Side-chain replacements in a minibinder against protein adenylyltransferase

The target was protein adenylyltransferase from Methanobacteriaceae.

Target sequence: MSKAGLSAIFSMNWKKCVPARFMVLVKTVQLMKEPWRSYPILKNFLRHLYMFKDAVKFTQQIKDIDRILSVVLFGSVARGEYDRESDVDILIIYSDKDPEIIKKINHLAPENFQILHLTLDDLAEEPTLAGALSGEGILLHGKPVTLSLSNEDLKSQMIIAYDTTDLERSIRSKLYRALYGGSSTYYKGGVKKKKIYPGILDKIKAKKLAKSVILVERHNAPEITKTLSYYHAKWKEIPVWTY

Starting binder sequence: MSEAMKKALEEAKELRKKYKELAKEAIKSSKSSREAMDRAEALLDEYFALGKERKEKAIKEIPEDELEEFQEKNKAIMRKSMQDVMQLLDEKSQ

Here is the predicted structure of the unmutated complex.
């Protein structure tokens, strides 16, 4: 497997990011017609703003430590996605690793930070992380980093999260069997036999990621959503790219 | 405007003032931006819950021909309360 010479580049300057995000929040509050409906969304945005500011402050504490080439914010905070339990994901790229420097930095980090300590070579062996950084990384310190990406193609996929809480139990069971398949037992010649029925996920090579969460290639997503619609389930679709 | 509407709006303004002062003190005394955010969030949760409850009570007593004006003025007060807290948090992080 050869590595391509292409690289993920982090172009957004954090100093320009913080004021713009605050102004968007202020304007959003001013334009809200229903404060009670908008408050949960704005609460999550405000938390992400302060998580972002904490990442900048942490970076200022460590920026002068030798060996650091770049400090990058990534993950859900960089994407602006809302989750009260989100960690702050920080990548520190070094010229080389020093365990004492790593210990010092980890000690300085707030408890809700998840810090990855990598060299450029380490990062090149992490194609999933390299993909995430190319799409969302925010450079907090240092120079943009050139990465060699693996030769794997990016796949255009869909995460489908569905909700069956309003469905009758029998309908939930029928939907489950339609998606994931099932089995039945019967007798033939006095011998107990088992028949396995494939579900839609097997046919289109989709994956169950968790309870009520499916990963499927984007062009096959309609097969899942048609089935969800037939049984009157609700769902949310999230487009993603994976390796 | 009716006395019911005047009372309800004055109570909404007093609630905003109270929670602005509570947030100012909670943010000022916080040791970190995370603590300041957690405390401000809890106060906003309380403020919005009380504000909704008071609005629902006030609507029952305000004349129907004043309800649209009341709701618009009440919403404006609630928007300003969010702006108060956001500005206090931004000043803390400077």

All structures and binding outcomes described here were computed, not measured.

The first candidate, D38G/F48L, was predicted to bind more weakly than its parent, the starting design. On binder helix 2, Asp38 had formed a salt bridge with target Arg47, while Phe48 lay against target Pro35, Trp36 and Tyr39. Losing the charge or the aromatic ring could have been responsible, but the complex was too uncertain to show new contacts.

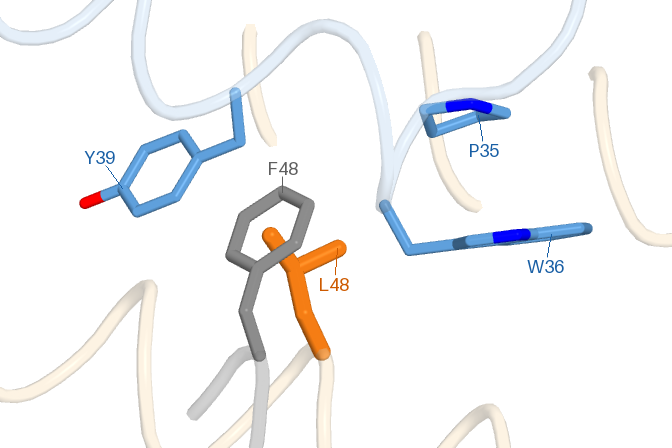
F48L beside target Pro35, Trp36 and Tyr39, with the old side chain in gray, the new one in orange and target residues in blue. These views use one predicted model apiece and draw its polar contacts as dashes; the text counts only contacts that most of the models share.

With M37V/E41F, predicted affinity was lower. In the parent's helix 2, Met37 touched target Leu46, Arg47 and Tyr50, and Glu41 paired with target Arg47 and Arg84 while also contacting Tyr39 and Lys43. No reliable pose emerged. Valine's shorter reach and the loss of an acid among basic residues were both plausible causes.

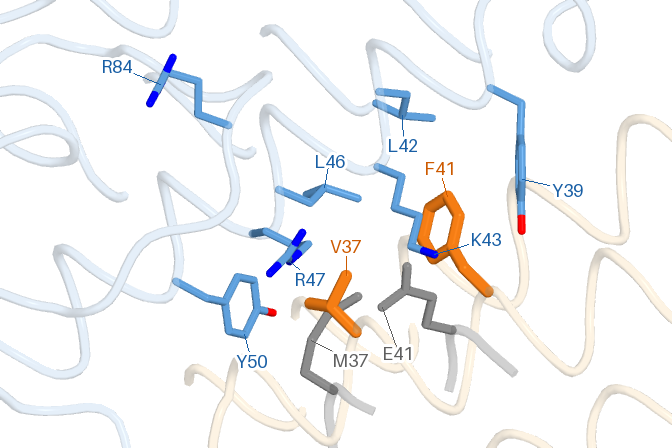
M37V/E41F with target Tyr39, Leu42, Lys43, Leu46, Arg47, Tyr50 and Arg84.

D38G alone reduced predicted binding and left the binder's placement uncertain. Glycine could not keep the salt bridge to target Arg47, and its flexibility may also have destabilized helix 2. This replacement was therefore unfavorable even without F48L, whose own effect remained unknown.

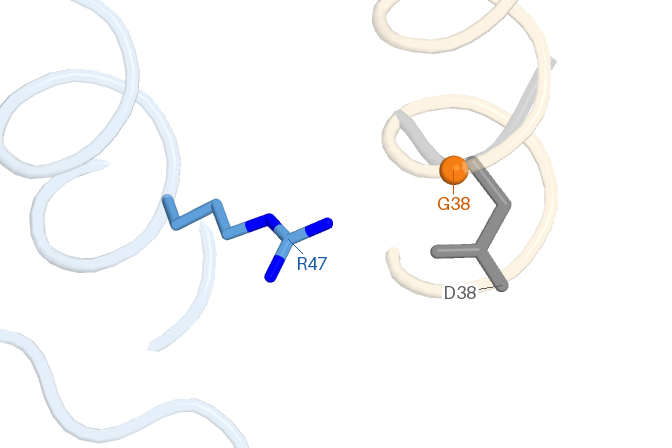
D38G beside target Arg47.

The F48P candidate was expected to be a weaker binder than the parent. It gave up the ring that rested on target Pro35, Trp36 and Tyr39, and yielded no dependable complex. Proline also lacks the backbone hydrogen-bond donor that a helix uses, so distortion of helix 2 may have added to the lost packing.

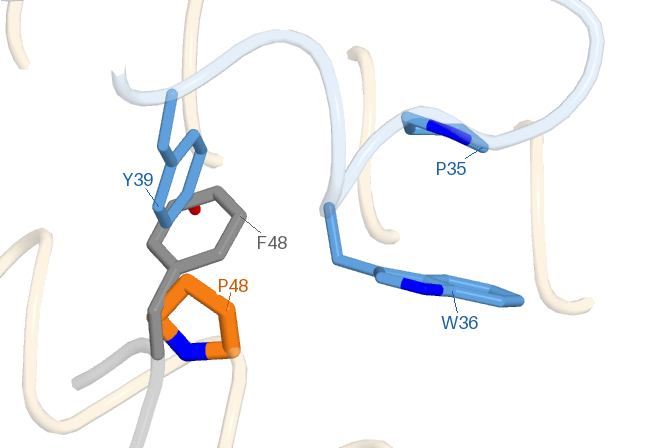
F48P with target Pro35, Trp36 and Tyr39.

For D38E/E41R, predicted binding was reduced. Binder position 38 stayed acidic but grew longer, whereas position 41 turned positive where glutamate had paired with target Arg47 and Arg84. Repulsion seemed a likely explanation, although the pose was unresolved and the two replacements were not separated.

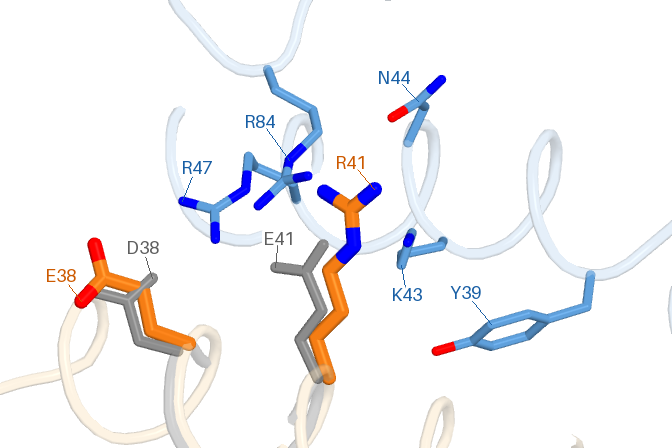
D38E/E41R laid onto the parent's pose, with target Tyr39, Lys43, Asn44, Arg47 and Arg84.

D45V lowered predicted affinity. Asp45, on binder helix 2, had hydrogen-bonded to target Tyr39 and formed a salt bridge with Lys43. A valine side chain can do neither and is less suited to helices, which may explain why this candidate could not be placed convincingly.

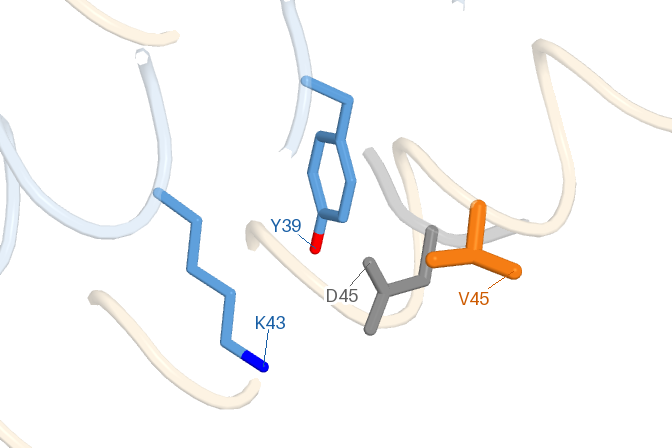
D45V beside target Tyr39 and Lys43.

The K55R/M82S candidate was predicted to bind more weakly, and the starting design remained the parent. Lys55 on helix 2 had leaned on target Trp36, and Met82 on helix 3 had nestled among target Val29, Tyr39 and Leu42. Arginine preserved the charge, while small, polar serine probably left that hydrophobic patch poorly covered. With two changes and no trustworthy pose, the cause stayed open.

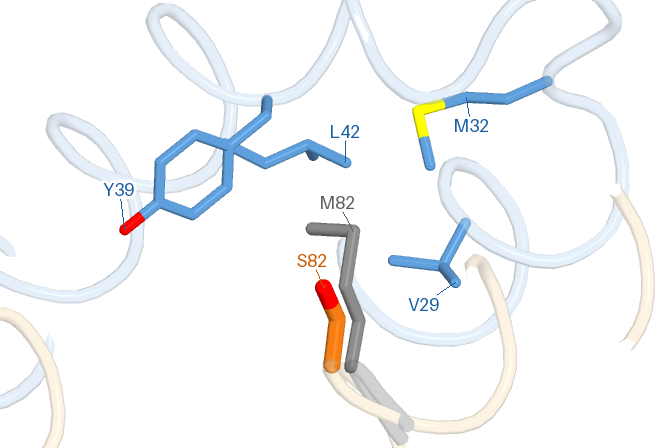
M82S laid onto the parent's pose, with target Val29, Met32, Tyr39 and Leu42.

R34K improved predicted binding, and this candidate became the parent. On helix 2, Lys34 kept arginine's contact with target Asn112, although it sat near the like charge of target Arg47. Elsewhere, binder Met82 gained packing against target Leu46. A small adjustment in fit may have helped, but the local contacts did not explain the gain.

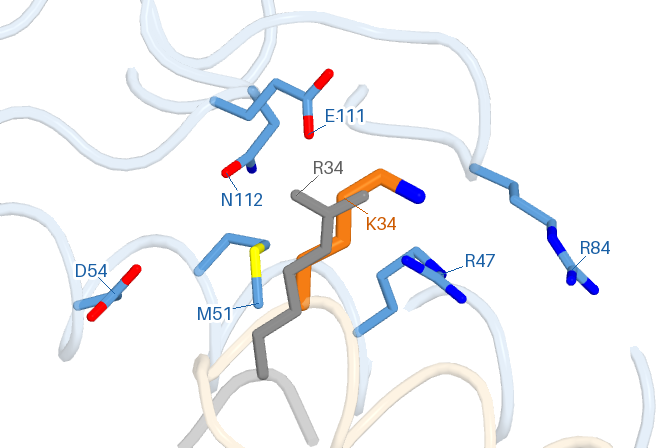
R34K with target Arg47, Met51, Asp54, Arg84, Glu111 and Asn112.

With K55F/R79K, predicted affinity was higher, and both replacements were carried forward. Phe55 met target Trp36 as lysine had, perhaps offering the indole a better nonpolar partner. On helix 3, Arg79 had touched target Gln30 and Met32 and hydrogen-bonded to the Met32 backbone; Lys79 instead bonded to the backbone of target Val29 and lay against Leu31. Binder Lys75 also reached Leu31 but lost its salt bridge to target Glu34. Neither replacement could be credited alone.

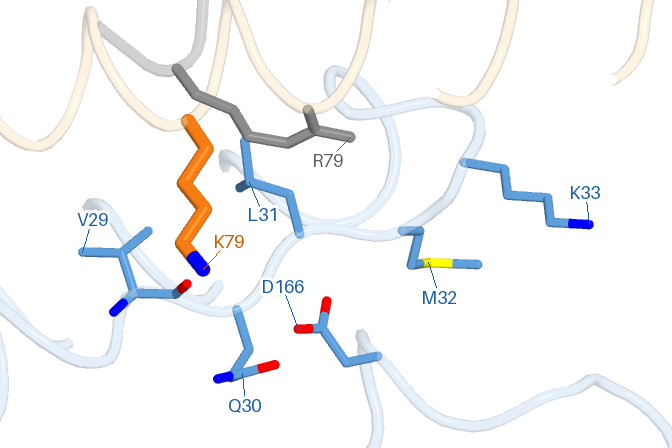
R79K with target Val29, Gln30, Leu31, Met32, Lys33 and Asp166.

The D38G/L44Y candidate was expected to be a far weaker binder than this parent. Binder Asp38 had been bridging target Arg47 and Arg84, and Leu44, further along helix 2, had touched target Tyr39. No credible pose was found. Glycine had already been unfavorable at 38, so whether the bulkier tyrosine added a penalty was unclear.

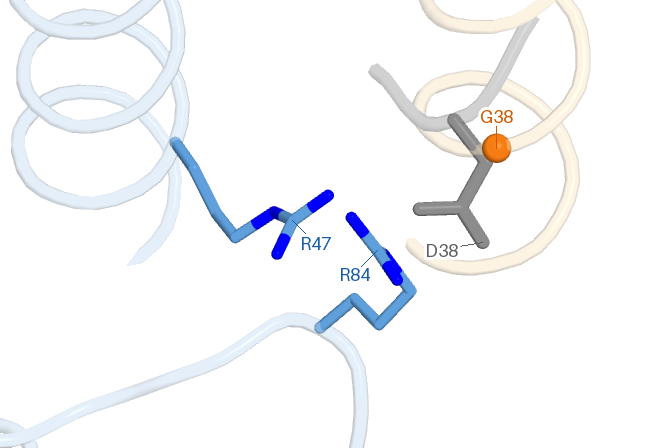
D38G beside target Arg47 and Arg84.

M37S reduced predicted binding. Methionine had stretched from helix 2 across target Leu46, Arg47 and Tyr50, whereas serine only grazed Tyr50. Binder Ser33 also lost its contact with that tyrosine, and a new backbone hydrogen bond between binder Met86 and Tyr50 apparently did not compensate. This suggested a need for a long nonpolar side chain at 37, consistent with M37V/E41F.

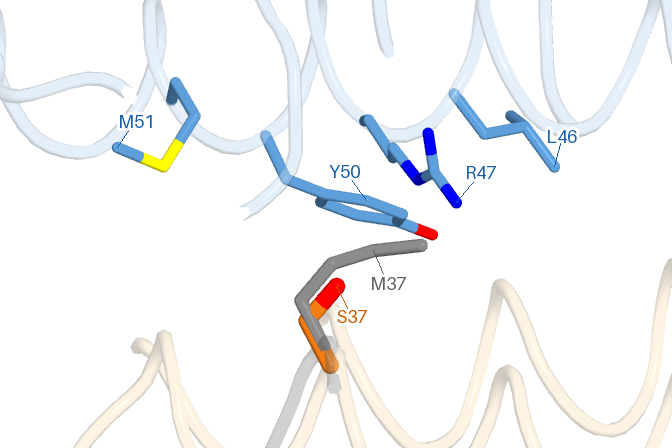
M37S with target Leu46, Arg47, Tyr50 and Met51.

After L89I, predicted binding was essentially unchanged, and the parent was retained. Isoleucine on helix 3 still rested against target Tyr50, though without leucine's backbone hydrogen bond. Binder Ser33 switched its hydrogen bond from target Asp54 to Tyr50, while binder Gln71 reached target Lys33 and binder Lys79 bonded to the backbone of target Lys27. These exchanges seemed to balance out.

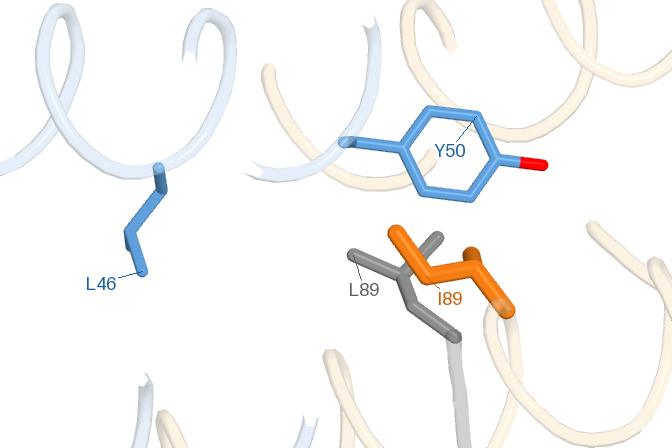
L89I beside target Leu46 and Tyr50.

The S33V/A42D candidate was predicted to bind more tightly and became the parent. On helix 2, Val33 traded serine's hydrogen bond to target Asp54 for packing against it, and still touched Tyr50. Ala42 had lacked a consistent partner, but Asp42 formed a salt bridge with target Arg84. Binder Lys34 gained contact with target Met51, the Met86 backbone and Asp90 of the binder hydrogen-bonded to Tyr50, and binder Asp38 lost its bridge to target Arg47. The added acid, the nonpolar packing or both could have produced the gain.

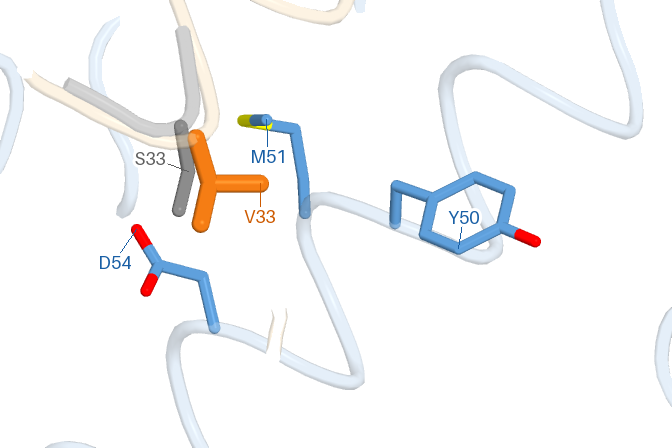
S33V with target Tyr50, Met51 and Asp54.

For V33K/S93E, predicted affinity was much lower. Binder Lys33 still touched target Tyr50 and Asp54 but brought positive charge near target Lys57. Late in helix 3, Ser93 had brushed Tyr50 and Lys57, while Glu93 found no lasting partner. Binder Met37 lost target Leu46, Lys34 lost target Met51 and approached Arg47, and Glu41 lost its backbone hydrogen bond with target Tyr39. Repulsion may have shifted the interface, outweighing restored bonds from binder Asp38 to Arg47 and Leu89 to Tyr50, but neither replacement was tested alone.

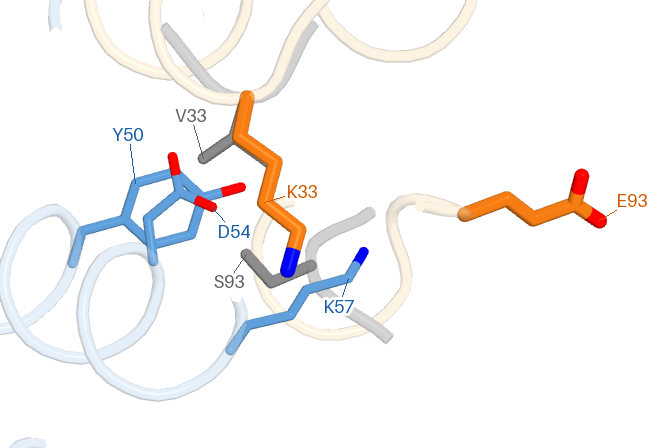
V33K/S93E with the parent laid onto the new pose, beside target Tyr50, Asp54 and Lys57.

F48Y/L89R greatly reduced predicted binding. Tyrosine added a hydroxyl where binder Phe48 had fitted against target Pro35, Trp36 and Tyr39, and arginine put a charge where binder Leu89 had met target Tyr50. Either nonpolar contact may have tolerated the polarity poorly, but the modelled complex was too uncertain to tell.

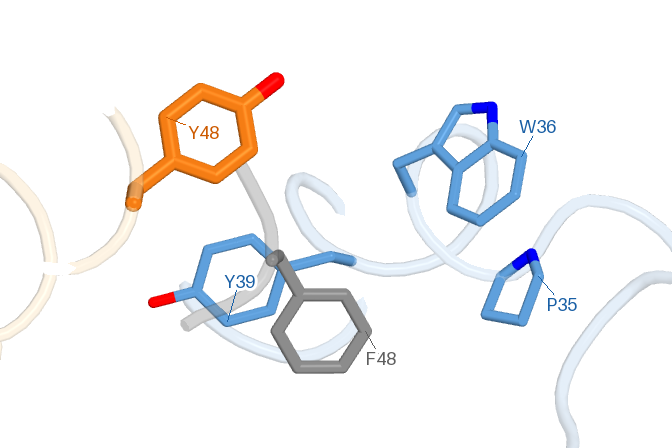
F48Y laid onto the parent's pose, with target Pro35, Trp36 and Tyr39.

The best design overall carried S33V/R34K/A42D/K55F/R79K and was predicted to bind far more tightly than the start.

Final binder sequence: MSEAMKKALEEAKELRKKYKELAKEAIKSSKSVKEAMDRAEDLLDEYFALGKERFEKAIKEIPEDELEEFQEKNKAIMKKSMQDVMQLLDEKSQ

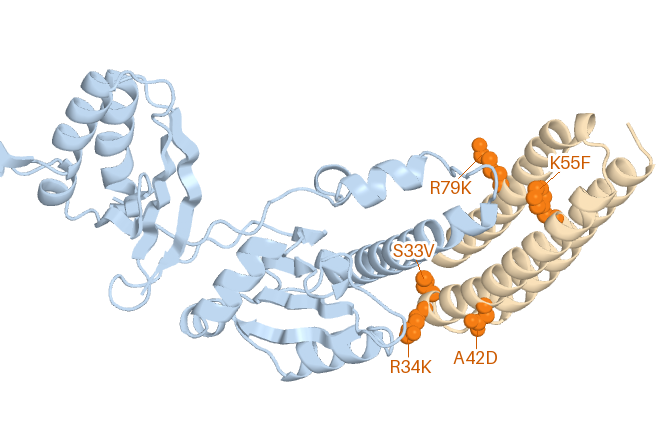
The whole final complex, with the target in pale blue, the binder in pale orange and side chains that differ from the start as orange spheres.

Taken together, the predictions favored an acidic face on binder helix 2, with Asp38, Glu41, Asp42 and Asp45 opposite target Lys43, Arg47 and Arg84, flanked by nonpolar packing. On one side, aromatic Phe48 and Phe55 joined Met78 around target Trp36, while Met82 covered target Val29, Tyr39 and Leu42. On the other, the binder's long Met37, small Val33 and leucine or isoleucine at 89 surrounded target Tyr50. Lysine was preferred to arginine at binder position 34; Phe55 with Lys79, and Val33 with Asp42, were supported only as pairs. The predictions disfavored removing the helix 2 acids, shortening Met37, or putting glycine at 38 or proline at 48. Less certainly, because they came from paired replacements, they also argued against positive charge at 33, 41 or 89 and added polarity at 48 or 82.